Side-chain replacements in a nanobody against a hemerythrin-like protein

The target is a hemerythrin-like metal-binding protein: MALMVWNDKFSVGVKELDDHHKKLVALVNELHDAMKVGKTKEIMDDIIARLTDYTKFHFLAEEKYMVKYSYPQYTQHKLEHDKFTEKVLQFQKDLKDGKFAISMEIMTFLKDWLINHISGSDKKYGPFFNEHGLK

The starting binder is a nanobody: QVQLQESGGGLVQAGGSLRLSCAASGRTLSTYIMGWFRQAPGTEREFVAAIFWSSGKTYYADSVKGRFTISIDKAKNTVYLQMNSLKPEDTAVYYCAAEDDRGYNFGFDYWGQGTQVTVSS

The predicted pose of the binder on its target:
Amino acid sequence: MALMVWNDKFSVGVKELDDHHKKLVALVNELHDAMKVGKTKEIMDDIIARLTDYTKFHFLAEEKYMVKYSYPQYTQHKLEHDKFTEKVLQFQKDLKDGKFAISMEIMTFLKDWLINHISGSDKKYGPFFNEHGLK
Amino acid sequence: QVQLQESGGGLVQAGGSLRLSCAASGRTLSTYIMGWFRQAPGTEREFVAAIFWSSGKTYYADSVKGRFTISIDKAKNTVYLQMNSLKPEDTAVYYCAAEDDRGYNFGFDYWGQGTQVTVSS
């Protein structure tokens, strides 16, 4: 079954950002499913490229609101984003270069990072954004 | 394993400056993120600054922006924290930390013993 299942407890209280999070969950599940059935390298490269691009898009959207509203923990939150972005970019490059294949260790990392980030750091901005009218 | 040793802490008057050093040994740091954290009694550990070893990109907590500068000396495997315009609120034990950016764990894996910085009013 799916590696990740969206649960309403993951909501951060902002519809646009919840929709982004659901898309990220779907992309991680797509990568996991492709790995399990042994899809071609070309298909795996495409999925991780789409995951990478959507991750950057989503992080910029969050950071835009954090800057707009002067979110007090913006810099620490951006550091978390930049760390993950660097790891995903490195996974994408190594996969494309043939240096490794996607494994359950990598899938577990992606799953755990997303759950912890959404349920931890992202949850913290929800009340703050709501206070500024973003819902 | 990476071993981290801080130095340079001490007592300084408000408005003064200190430079903390963190010597790293054991491994090449080329894929590491280096950071400084601080903890005052009765508080949680607080992020101060971080630097990506390879790119030199830096991050600062809002409370220290413009006053503190993180830097690296790759030849000496050393990370610095230059602290200017010190305030009594900066009084804390300062910890150097390291994370291998290529690891599968998220968070700083290696910590120094800490160095005390005391800023008198």

The site is a helical face of the target, where charged Asp82, Lys83, Glu86 and Lys87 lie near hydrophobic Leu79, Phe91 and Trp113. Numbering runs sequentially along each chain, without an antibody scheme. All structures and binding effects here are computed rather than measured, and may be mistaken. Each variant is compared with the template, the best design up to that point.

1. Problem: Arg102, in the binder's CDR3, only grazes target Lys87. What does R102N do? Solution: Predicted binding is weaker, and the template stays. The variant has no reliably modelled pose, and so faint an original contact does not explain the loss.

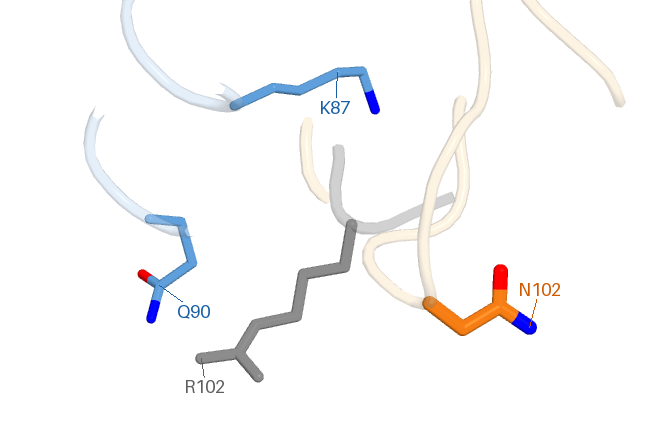
R102N laid onto the template's pose near target Lys87 and Gln90, with the old side chain gray, the new one orange and target residues blue. Throughout, dashed lines are the polar contacts of just the one model drawn; the discussion ignores those that don't recur across predictions.

2. Problem: Phe52 in CDR2 rests against target Leu79, Lys83 and Glu86. How does F52D fare? Solution: It scores below the template and is dropped. Its placement is uncertain, but aspartate probably gives up the ring's packing while bringing negative charge near target Glu86.

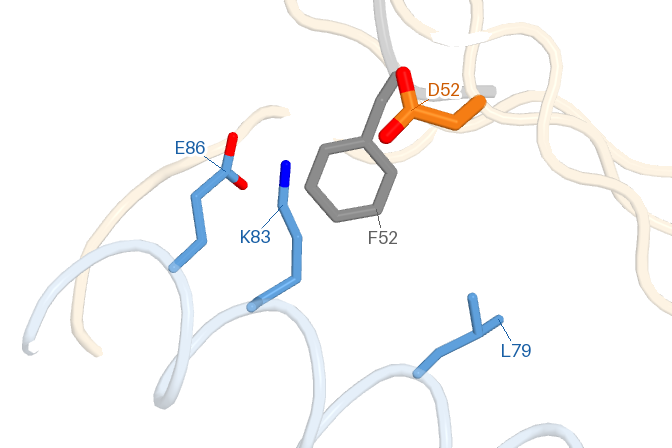
F52D with target Leu79, Lys83 and Glu86.

3. Problem: Phe106 in CDR3 lies against target Trp113. What happens when F106Y adds a hydroxyl? Solution: The replacement is predicted to boost binding, and this variant becomes the template. Tyr106 keeps the Trp113 contact, also packs against target Asn116 and His117, and hydrogen-bonds to target Glu80. Tyrosine seems to suit a spot that offers both an aromatic surface and a polar partner.

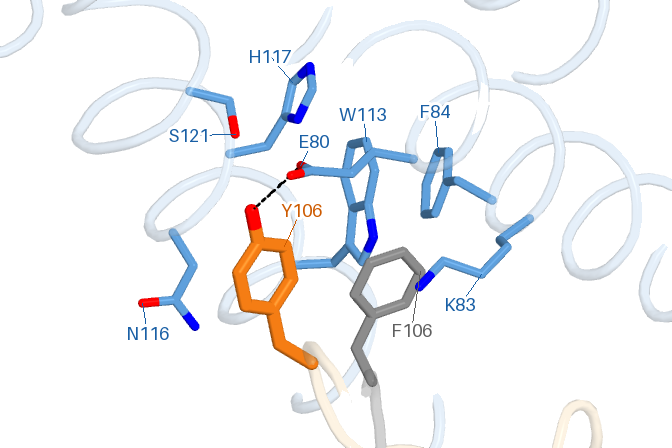
F106Y among target Glu80, Trp113, Asn116, His117 and Ser121.

4. Problem: Glu99 in CDR3 packs against target Lys83 and forms a salt bridge with it. What is the effect of E99W? Solution: It is expected to hurt, so Glu99 stays. Trp99 touches target Glu80 and Lys83, and binder Asp101 takes over the salt bridge, but binder Gly103 loses its backbone hydrogen bond to target Lys87. The bulky ring may nudge the loop out of position.

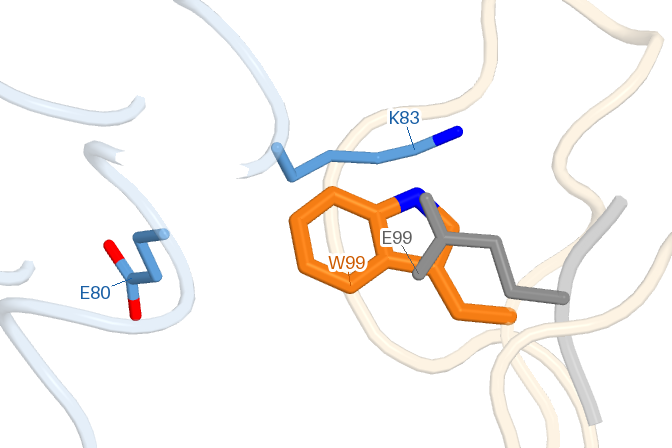
E99W beside target Glu80 and Lys83.

5. Problem: Binder Tyr106 bonds to target Glu80 and contacts Trp113, Asn116 and His117. What follows from Y106G? Solution: Predicted binding is much weaker, and the template is unchanged. No dependable pose emerges. Glycine removes the whole side chain and adds flexibility, which likely costs CDR3 an anchor.

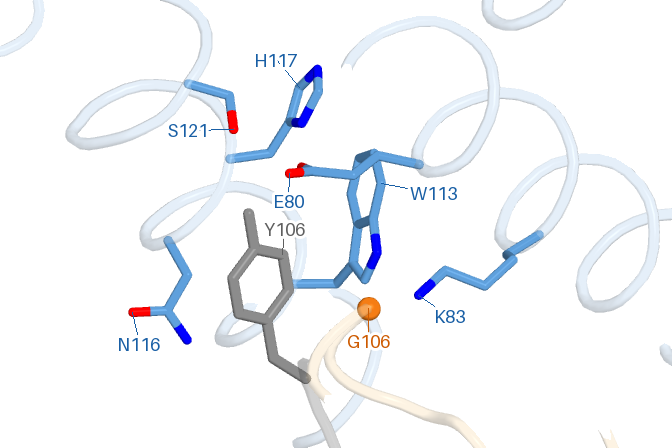
Y106G laid onto the template's pose, with target Glu80, Trp113, Asn116 and His117.

6. Problem: Ser55 in CDR2 makes no lasting contact with the target. Does S55R change anything? Solution: The variant outperforms the template in silico and replaces it. Arg55 only brushes target Glu86, while binder Tyr32 gains contacts with target Lys83 and Lys87. A long, positive side chain near an acid is plausibly favorable, though such a light touch explains the gain only in part.

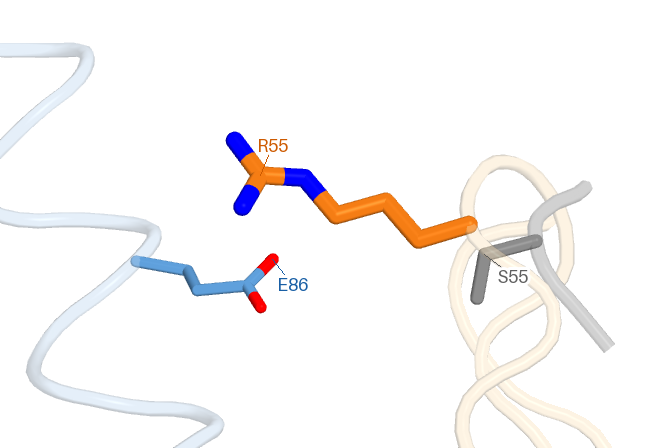
S55R near target Glu86.

7. Problem: Ile33 in CDR1 leans on target Lys83, and binder Phe52 now covers target Asp82, Lys83 and Glu86. How does I33T/F52W compare? Solution: Predicted binding is much stronger, and both replacements enter the template. Thr33 hydrogen-bonds to Lys83, and Trp52 covers the same three residues as phenylalanine did. Binder Asp101 gains a salt bridge to Lys83, while binder Tyr32 loses its contacts. A polar partner for the lysine's tip and a broader ring along its stem could both contribute, but this variant cannot separate them.

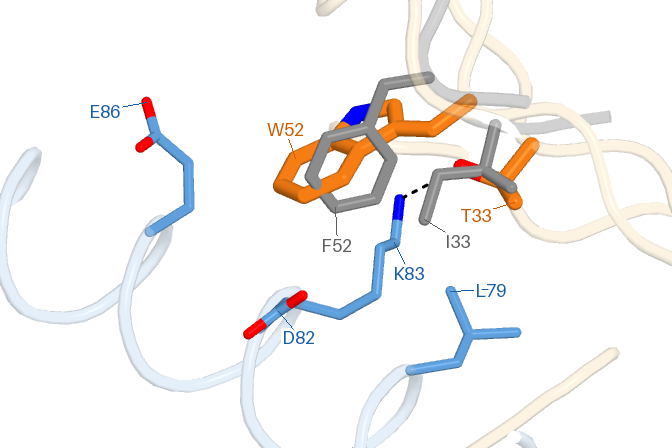
I33T/F52W with target Leu79, Asp82, Lys83 and Glu86.

8. Problem: Binder Trp52 lies across target Asp82, Lys83 and Glu86. Binder Tyr106 packs around target Trp113 and now bonds to target Glu80 and Ser121. What does W52E/Y106F do? Solution: It scores far below the template and is set aside, with no trustworthy pose. Glutamate would face two target acids, and phenylalanine lacks the bonding hydroxyl, so either replacement or both could be responsible.

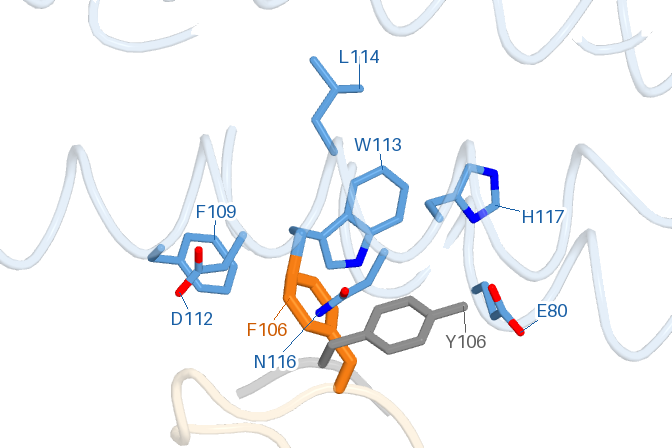
Y106F, one of the two replacements, with target Glu80, Trp113, Asn116 and His117.

9. Problem: Tyr59 in CDR2 packs against target Thr75 and Leu79 and hydrogen-bonds to target Asp82. What comes of Y59D? Solution: The replacement is predicted to diminish binding sharply, so Tyr59 remains. Asp59 forms a salt bridge with target Lys78 but sits close to the like charge of Asp82, and binder Thr33 loses its bond to target Lys83. The new ion pair apparently cannot repay the lost packing and the repulsion.

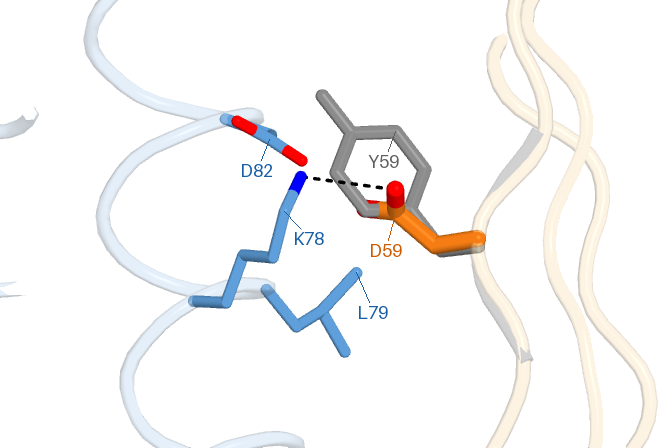
Y59D, with the earlier binder laid onto the new pose, near target Lys78, Leu79 and Asp82.

10. Problem: Binder Trp52 spans target Asp82, Lys83 and Glu86. How does neutral, polar W52Q perform there? Solution: It underperforms by a wide margin in silico and is not kept. Gln52 hydrogen-bonds to Glu86, but the packing across all three residues is gone. Since glutamine adds no charge, the ring's broad surface is probably what matters, even among charged neighbors.

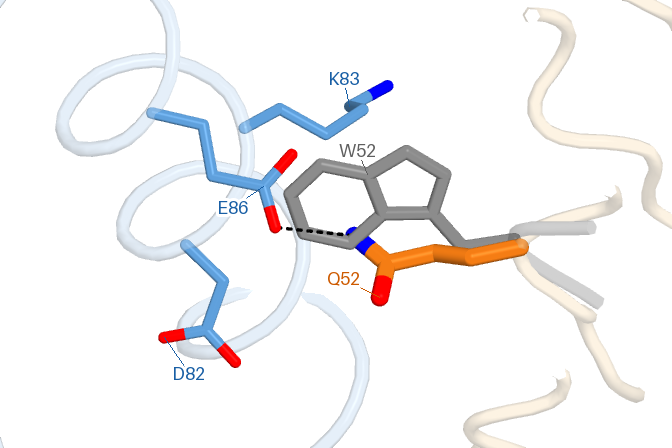
W52Q against target Asp82, Lys83 and Glu86.

11. Problem: Binder Arg102 still just skims target Lys87. What about R102W? Solution: Predicted binding is essentially unchanged, and the template keeps its arginine. Trp102 settles against target Gln90 with no evident benefit. Given the earlier asparagine result, this position may accept large side chains more readily than small ones, without needing a positive charge.

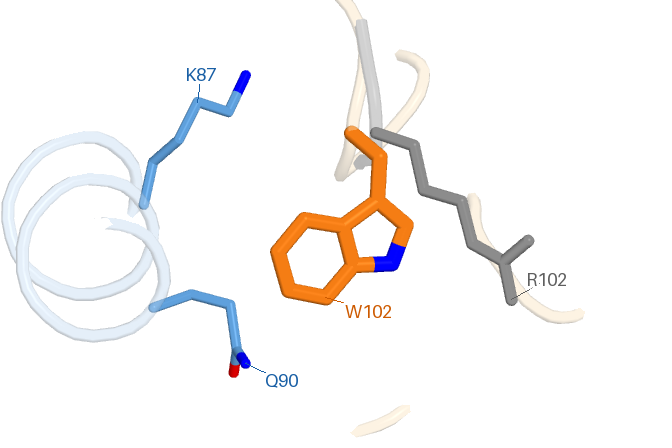
R102W near target Lys87 and Gln90.

12. Problem: Binder Trp52 covers target Asp82, Lys83 and Glu86, and binder Arg55 now packs against Glu86 and forms a salt bridge with it. What happens when W52F/R55S restores both starting residues? Solution: The pair is expected to hurt considerably and is discarded. Phe52 touches target Leu79 and Lys83, and Ser55 finds no steady partner, so neither engages Glu86. That may account for the drop, though each replacement's share is unknown.

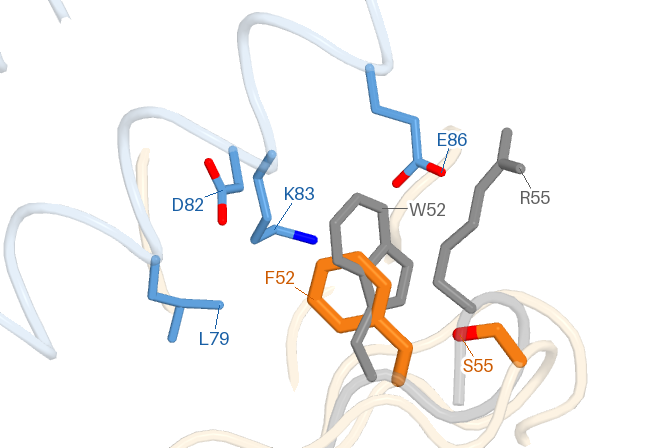
W52F/R55S with target Leu79, Asp82, Lys83 and Glu86.

13. Problem: Tyr104 in CDR3 nestles against target Phe91, Glu105, Ile106 and Phe109. What does trimming it with Y104A do? Solution: Predicted binding becomes far weaker, and the template stands. Ala104 scarcely reaches Phe109. A methyl group is presumably too small to cover this mostly hydrophobic patch.

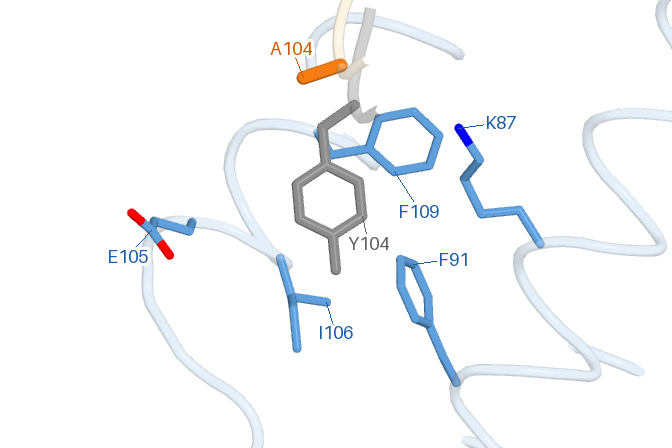
Y104A facing target Phe91, Glu105, Ile106 and Phe109.

14. Problem: With binder Tyr104 on that same patch, how does the larger ring of Y104W fare? Solution: The variant scores below the template, though less severely than alanine, and is not adopted. Trp104 keeps target Ile106 and Phe109 but loses target Phe91 and Glu105. Shape seems to count here as well as hydrophobic area.

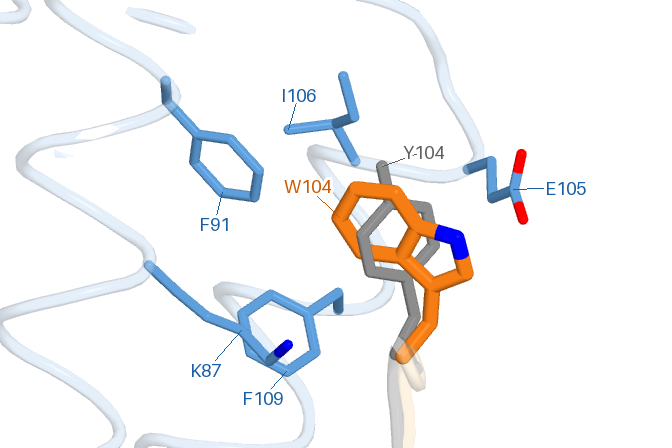
Y104W among target Phe91, Glu105, Ile106 and Phe109.

15. Problem: Binder Tyr104 also has target Lys87 nearby as it lies on the Phe91 and Phe109 patch. What is the result of Y104E? Solution: It is predicted to diminish binding greatly, so tyrosine is retained. Glu104 holds no stable contact with the target. A carboxylate is likely a poor match for a greasy surface bordered by target Glu105.

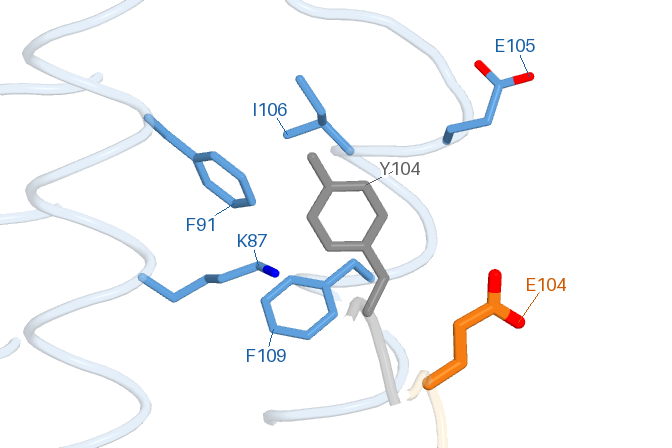
Y104E with target Lys87, Phe91, Glu105, Ile106 and Phe109.

The best design overall is variant 7, which carries I33T/F52W/S55R/F106Y. It scores far above the starting nanobody, and its interface is modelled with confidence.

Its sequence is: QVQLQESGGGLVQAGGSLRLSCAASGRTLSTYTMGWFRQAPGTEREFVAAIWWSRGKTYYADSVKGRFTISIDKAKNTVYLQMNSLKPEDTAVYYCAAEDDRGYNYGFDYWGQGTQVTVSS

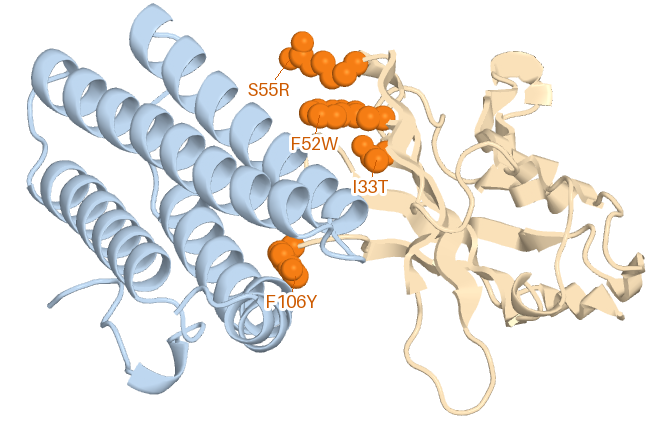
The final complex, with the target pale blue, the binder pale orange and the side chains that differ from the start as orange spheres.

For this target, the predictions favor an interface carried by four aromatic binder residues. Trp52 lays a broad ring over target Asp82, Lys83 and Glu86. Tyr59 covers target Thr75 and Leu79 while bonding to Asp82. Tyr104 fits the patch around target Phe91, Ile106 and Phe109 better than tryptophan does. Tyr106 packs against target Trp113 and His117 and offers a hydroxyl to target Glu80 and Ser121.

Around these rings, the models favor complementary polar groups: binder Arg55 for target Glu86, and binder Thr33 and Asp101 for target Lys83, although those last two are never tested alone. Binder position 99 does better with glutamate than with tryptophan, while position 102 accepts arginine or tryptophan. The predictions argue against trading any of the four rings for a small or acidic side chain, and against giving up broad packing for a single hydrogen bond or salt bridge.